Side-chain substitutions in a nanobody against a phage connector protein

The target is a phage gp6-like head-tail connector protein from Dysgonomonas, or possibly one domain of it: MSKISTIEQIEALFMPTAFEIVKKQNPDIDDIDALSLSWKILWSASDLYDEAIENGQTESQALSIAFDLFSNTYQSIAS

The starting binder is a nanobody of 118 residues: QVKLEESGGGLVQAGGSLRLSCAASGSISSIHSMGWFRQAPGKEREFVADIILSRGRTYYADSVKGRFTIYRDNYKNTVYLQMNSLKPEDTAVYYCNAFDLPRIRQYWGQGTQVTVSS

Predicted structure:
């Protein structure tokens, strides 16, 4: 099997979630801006994953670092 | 505030080349990435290319891979899009985009028209 890139898994799993988070945090954002912002977040997460792998971390550690980007950029809104 | 100044658009024959430039100014210290989106008449704005300024990592839409190259200057405040082997399907307004990662905020240029004639 060609390597199933964990980056591809991040993109497939997190794009709907990134879009949902962006819309939730920015209720008045239009869809074009929400989509573009979601892409920018995902590319940043992908780069963090790749950097971790290049630095000798495990795939599990690299995923944790990429996921922390989403966690750190997400704010809980007290309703 | 971040300001983006685009240049380099124009009319070109199919098979030709253009280079777009985008210079960022203002409060740019937290800008993590810069890139390009495009929008053709009657279509949604779509991703074209992106570069992570600190590491130089690039991303491309499949439709432009191998034909377009994004790169940054040494000061990491200007990005370029080299567009080769242009096709009529590349006709669009090209928008520069900058992303402030800590603030989860993006900025747009005003757009530059690229028209590829057959």
């Amino acid at each position: 099997m060609s390597k199933i890139s964990t980056i591809e898994q991040i993109e497939a799993l997190f794009m709907p979630t990134a879009f949902e988070i962006v819309k939730k945090q920015n209720p008045d954002i239009d869809d074009i801006d929400a989509l573009s912002l979601s892409w920018k977040i995902l590319w940043s997460a992908s780069d963090l994953y790749d950097e971790a792998i290049e630095n000798g971390q495990t795939e599990s550690q690299a995923l944790s670092i990429a996921f922390d980007l989403f966690s750190n950029t997400y704010q809980s809104i007290a309703s | 505030q971040v300001k983006l100044e685009e240049s380099g658009g124009g009319l070109v024959q199919a098979g030709g080349s253009l280079r777009l430039s985008c210079a960022a100014s203002g409060s740019i210290s937290s800008i993590h990435s810069m890139g390009w989106f495009r929008q053709a008449p009657g279509k949604e704005r779509e991703f074209v290319a992106d570069i992570i300024l600190s590491r130089g990592r690039t991303y491309y839409a499949d439709s432009v891979k191998g034909r377009f190259t994004i790169y940054r200057d040494n000061y990491k405040n200007t990005v370029y899009l080299q567009m080769n082997s242009l096709k009529p399907e590349d006709t669009a307004v090209y928008y520069c985009n900058a992303f402030d990662l800590p603030r989860i905020r993006q900025y747009w240029g005003q757009g530059t028209q690229v028209t590829v004639s057959s």

The site is largely helical. Target L37 and I41 offer a hydrophobic patch to the binder's CDR3, with the positive K40 beside them and the exposed ring of W43 nearby. Further along, target D47, D50, E51 and E54 form an acidic strip facing CDR2. Both chains are numbered sequentially, without an antibody numbering scheme.

Every structure and binding outcome here is a computed prediction, and none has been measured. Each variant is compared with the parent sequence, the best design up to that point.

The first variant is Y59->K in CDR2. The tyrosine lies against target W43 and S46, hydrogen bonding to the backbone of the former and to the latter. Predicted binding is about unchanged, and the parent sequence stays. Lysine still touches W43, and binder R57 gains a salt bridge to target D47, which may offset the lost hydrogen bonds.

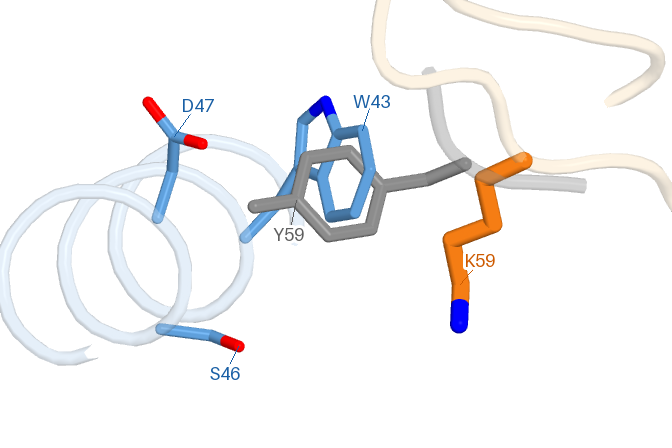
Y59->K beside target W43, S46 and D47, with the old side chain gray, the new one orange and target residues blue. The close-ups each come from a single predicted structure, whose polar contacts are dashed; the text counts only contacts that most of the models share.

R55->Q replaces a CDR2 arginine that rests against target D47 and E51 and forms salt bridges with D47 and E54. The result is a large predicted loss, and the substitution is dropped. The variant cannot be placed reliably on the target. Glutamine is shorter and neutral, so it probably cannot hold the acidic strip.

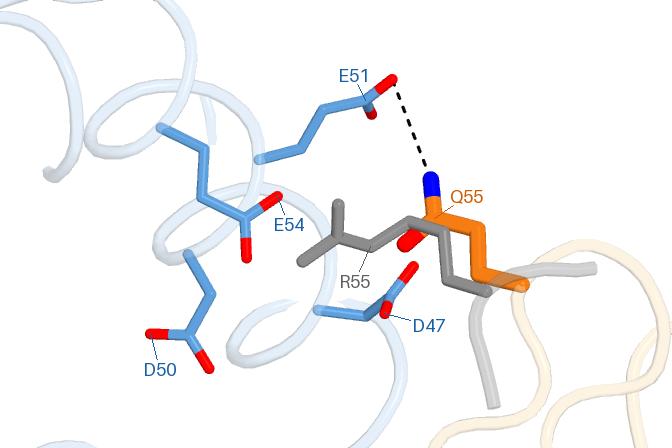
R55->Q with target D47, D50, E51 and E54.

In CDR3, F99->Y adds a hydroxyl to a ring that sits among target L37, K40 and I41. This variant ranks lower and is set aside. Its binding geometry is uncertain, but a polar group may be costly to bury against these aliphatic side chains.

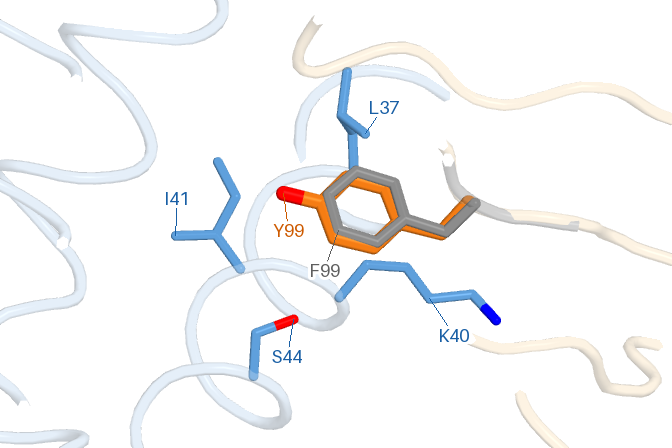
F99->Y with target L37, K40, I41 and S44.

Q106->T shortens a CDR3 residue that touches target L37 and hydrogen bonds to S36 and the backbone of D33. The variant ranks about level with the parent sequence, which is retained. Threonine keeps the S36 and L37 contacts, while others shift around it. The bond to D33 appears dispensable.

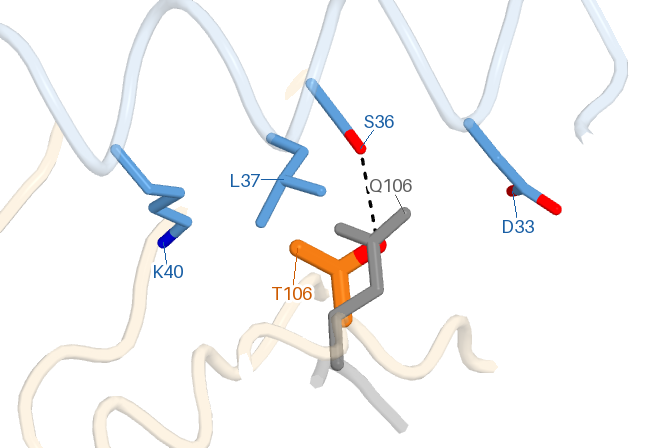
Q106->T with target D33, S36, L37 and K40.

The next variant combines D50->G and I104->L. Binder D50 forms a salt bridge with target K40 and touches W43, while binder I104 contacts target L37 and T73. The pair is predicted to bind far more weakly and is discarded. No dependable complex emerges. Removing the partner of K40 is a plausible cause, but the two effects cannot be separated.

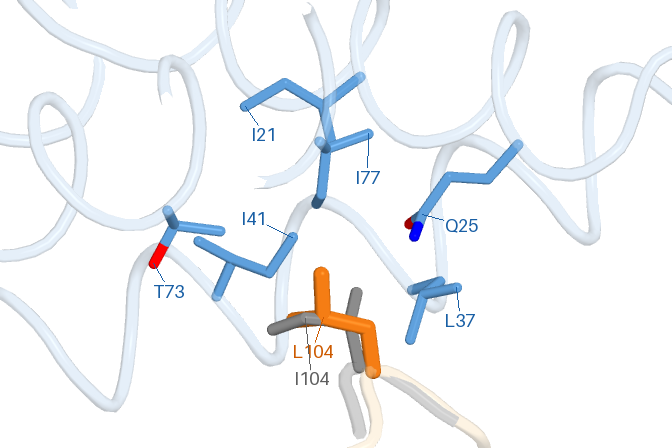
I104->L with target I21, Q25, L37, I41, T73 and I77.

S33->W, in CDR1, replaces a serine that hydrogen bonds to target K40. It brings a predicted loss and is not kept. The model finds no clear placement, perhaps because the bulky indole crowds the space around K40.

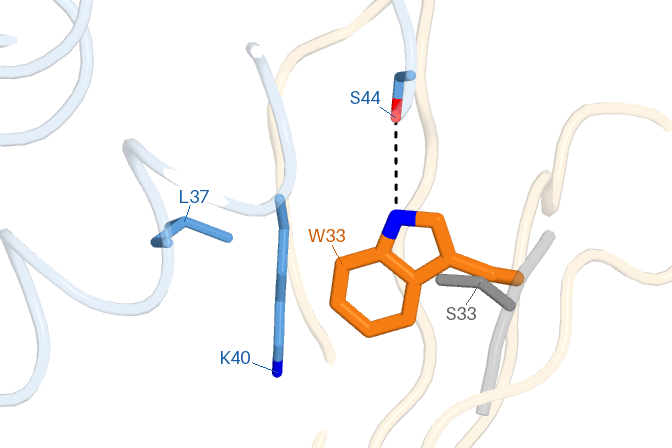
S33->W with target L37, K40 and S44.

I104->V removes a methylene from the CDR3 residue that touches target L37 and T73. This variant is predicted to bind more tightly and becomes the parent sequence. Valine now nestles against target I21, V22 and Q25, with a backbone hydrogen bond to N26. Elsewhere, binder R45 gains a salt bridge to target D33, and binder S33 loses its bond to K40. The smaller side chain seems to let the loop settle into a different patch.

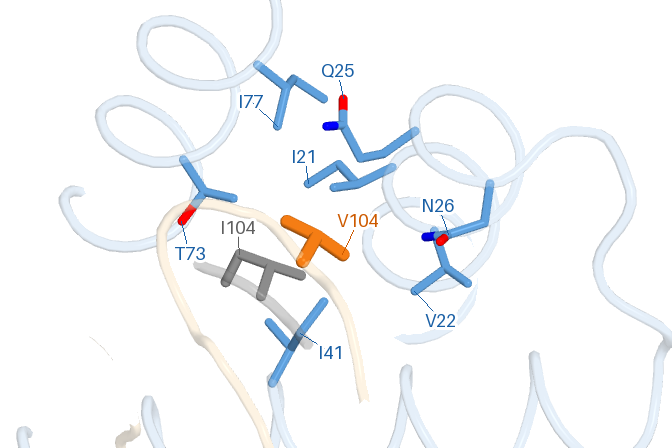
I104->V with target I21, V22, Q25, N26, I41, T73 and I77.

R57->K exchanges one positive residue for another in CDR2, where the arginine forms a salt bridge with target D50. The variant ranks far lower, so arginine stays. Lysine only grazes target D47 and D50, and binder Y59 loses its bond to the W43 backbone. Charge alone is evidently insufficient, and the reach and broad hydrogen-bonding head of arginine probably matter.

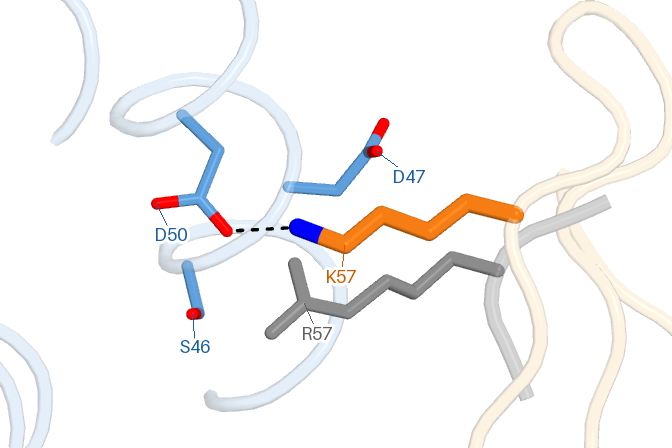
R57->K with target S46, D47 and D50.

F99->W enlarges the ring that contacts target L37, K40 and I41. A large predicted loss rules it out. The complex is poorly defined. Together with the tyrosine result, this suggests a space that fits phenylalanine with little room to spare.

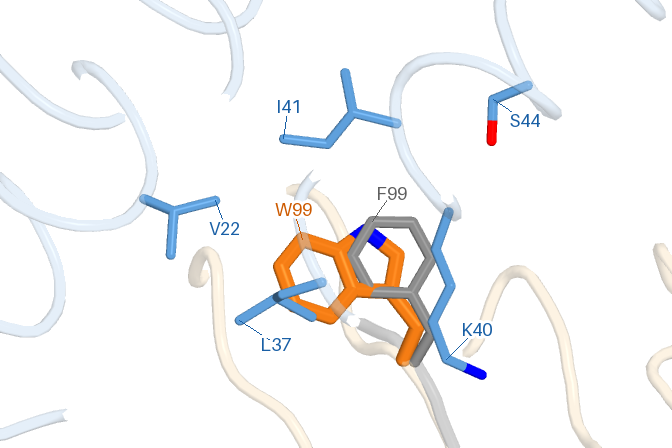
F99->W laid onto the earlier design's pose, with target V22, L37, K40, I41 and S44.

I52->N and R55->F come together in CDR2. The isoleucine touches target D47, and the arginine contacts E51 and bridges to D47 and E54. The variant ranks lower and is not carried forward. Asparagine hydrogen bonds to D47 and phenylalanine lies against it, but the salt bridges from position 55 are gone. Their loss is a likely cause, though neither substitution is isolated.

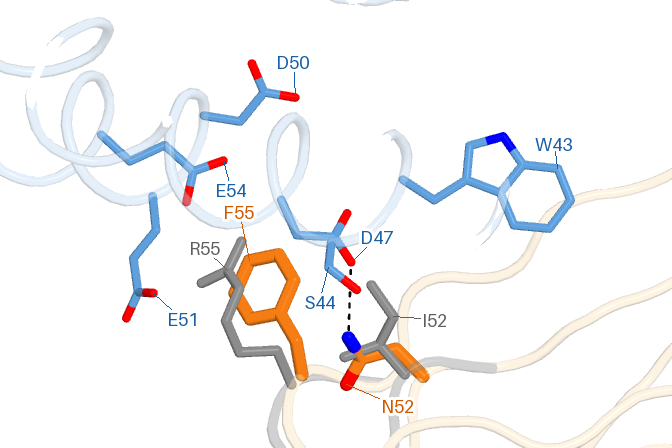
R55->F and I52->N with target W43, S44, D47, D50, E51 and E54.

Another pair is R55->K and Y59->L. The arginine again engages target D47, E51 and E54, while the tyrosine touches W43 and bonds to its backbone. The pair is predicted to bind more weakly, leaving the parent sequence in place. Lysine forms a salt bridge only with E51, and leucine touches W43 without the hydrogen bond. Either change could contribute.

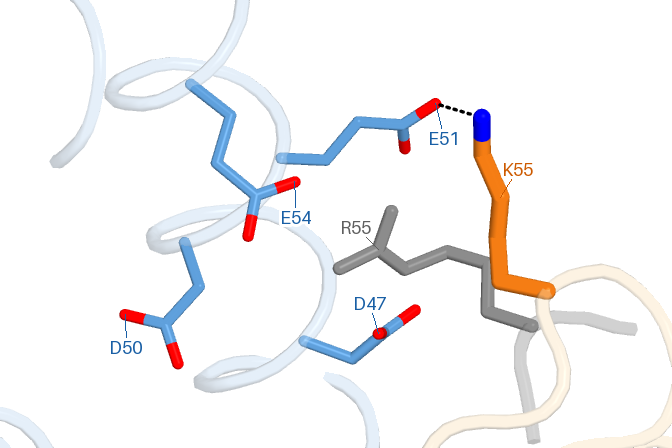
R55->K with target D47, D50, E51 and E54.

In CDR1, I28->T accompanies H32->D. The isoleucine has no persistent target contact, and the histidine touches and hydrogen bonds to target S44. The outcome is a predicted gain, and both substitutions enter the parent sequence. Aspartate keeps the S44 bond, while threonine makes no steady contact. Binder I52 now also reaches target W43, and binder L101 reaches I41. A small resettling of the interface may be responsible, but neither substitution can be credited alone.

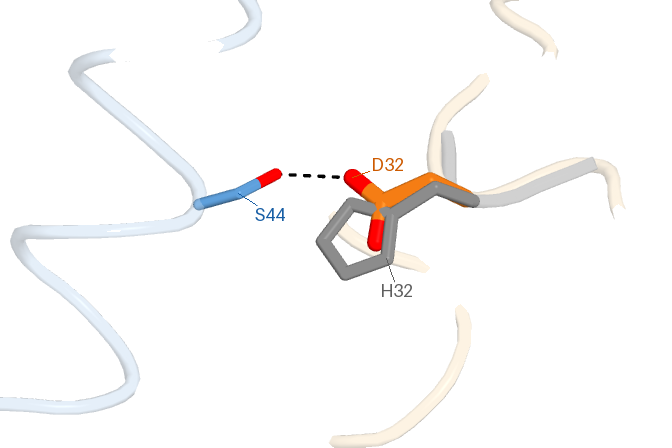
H32->D with target S44.

F99->W is now tried in this new parent sequence, where the phenylalanine still contacts target L37, K40 and I41. It ranks far lower and is rejected. Again there is no reliable placement, so the CDR1 changes do not appear to have made room for an indole.

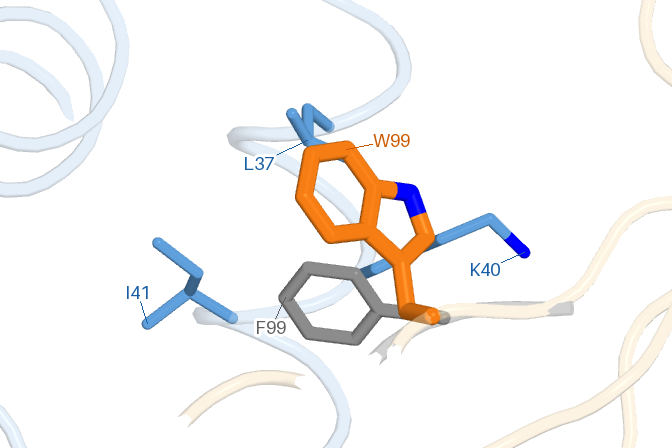
F99->W laid onto the earlier design's pose, with target L37, K40 and I41.

I52->L moves the branch point of a side chain lying against target W43 and D47. The variant is predicted to bind more tightly and takes over as the parent sequence. Leucine touches the same residues. Binder R57 gains a salt bridge to D47, while binder R55 keeps its own but no longer lies against that residue. Leucine's shape may let the arginines arrange themselves better along the strip.

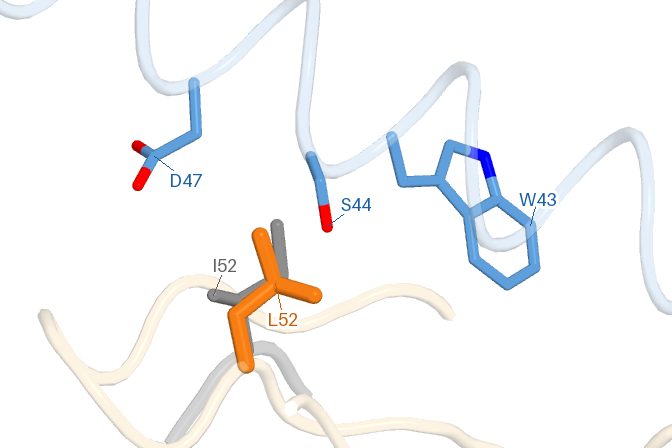
I52->L with target W43, S44 and D47.

Y59->I replaces a tyrosine whose only contact is now target W43. The variant ranks lower, and tyrosine is retained. Isoleucine also touches W43, so the contacts do not explain the loss. A short, branched side chain may cover the indole less well than tyrosine or the long lysine tolerated earlier.

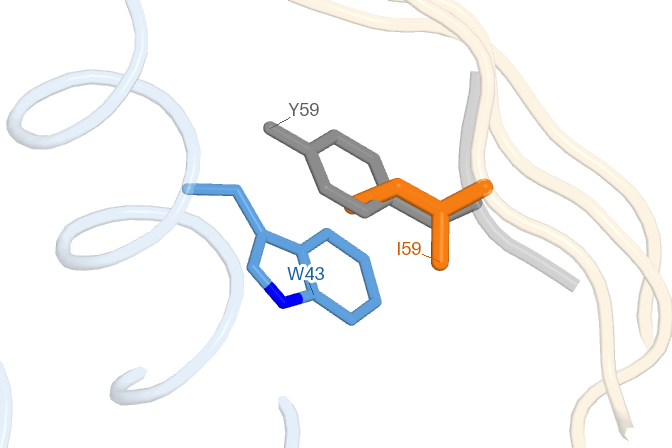
Y59->I with target W43.

L101->I and V104->F both alter CDR3. The leucine touches target I41, and the valine contacts I21, V22, Q25 and I77 and makes a backbone bond to N26. The predicted loss is large, and neither is kept. The variant has no well-defined position on the target. Phenylalanine may overfill the space that suits valine, although the change at 101 could also be responsible.

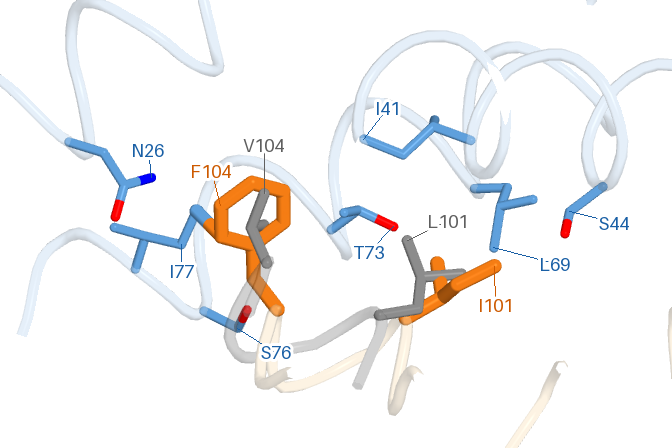
V104->F and L101->I with target N26, I41, S44, L69, T73, S76 and I77.

N97->A removes a CDR3 amide that hydrogen bonds to target K40. This variant is predicted to bind more weakly and is dropped. Alanine makes no lasting contact, and although binder Q106 now touches K40, that probably does not replace a polar partner for the lysine.

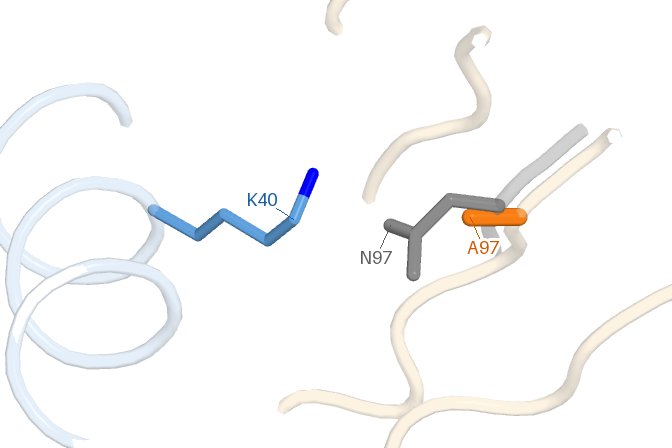
N97->A with target K40.

R55->K is tried alone, replacing the arginine that bridges to target D47 and E54 and touches E51. It ranks far lower, and the parent sequence stands. Lysine makes only marginal contact with these residues. As at position 57, the guanidinium group seems better able to engage the carboxylates than a lone amine.

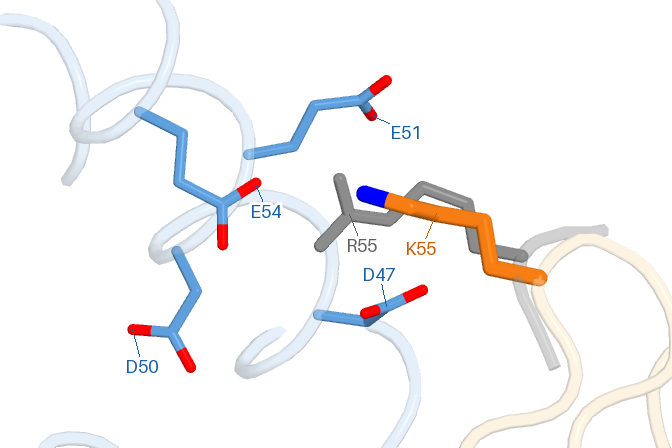
R55->K with target D47, D50, E51 and E54.

The best design carries I28->T, H32->D, I52->L and I104->V. It ranks far higher than the starting binder, and its interface is predicted with confidence.

Its sequence is: QVKLEESGGGLVQAGGSLRLSCAASGSTSSIDSMGWFRQAPGKEREFVADILLSRGRTYYADSVKGRFTIYRDNYKNTVYLQMNSLKPEDTAVYYCNAFDLPRVRQYWGQGTQVTVSS

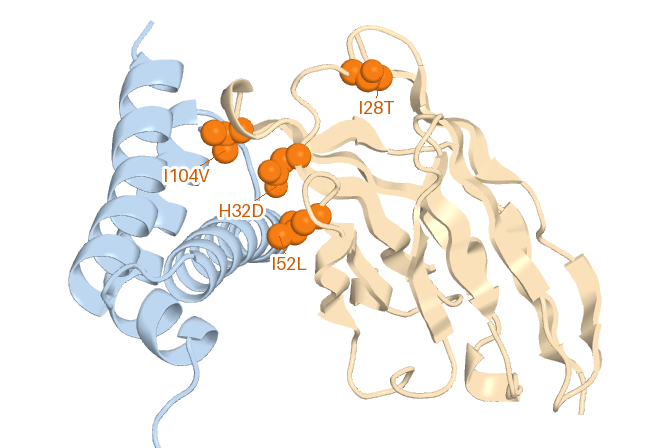
The final complex, with the target pale blue, the binder pale orange and the side chains that differ from the start as orange spheres.

Against this target, the predictions favor arginines at binder positions 55 and 57 to span the acidic strip from target D47 to E54, and even lysine serves poorly there. Target K40 is best given polar partners: binder N97 and probably binder D50, which was only changed as part of a pair. Target W43 is covered by binder F47, L52 and Y59, with leucine preferred to isoleucine at 52, and tyrosine preferred to isoleucine at 59, where lysine is tolerated. Aspartate at binder position 32 maintains the hydrogen bond to target S44, and position 106 accepts glutamine or threonine.

In CDR3, the predictions favor close hydrophobic fit: phenylalanine at 99 against target L37, K40 and I41, and a small valine at 104 against target I21, V22, Q25 and I77. They argue against enlarging the ring at 99 or adding a hydroxyl to it, placing tryptophan at 33, and giving up either arginine.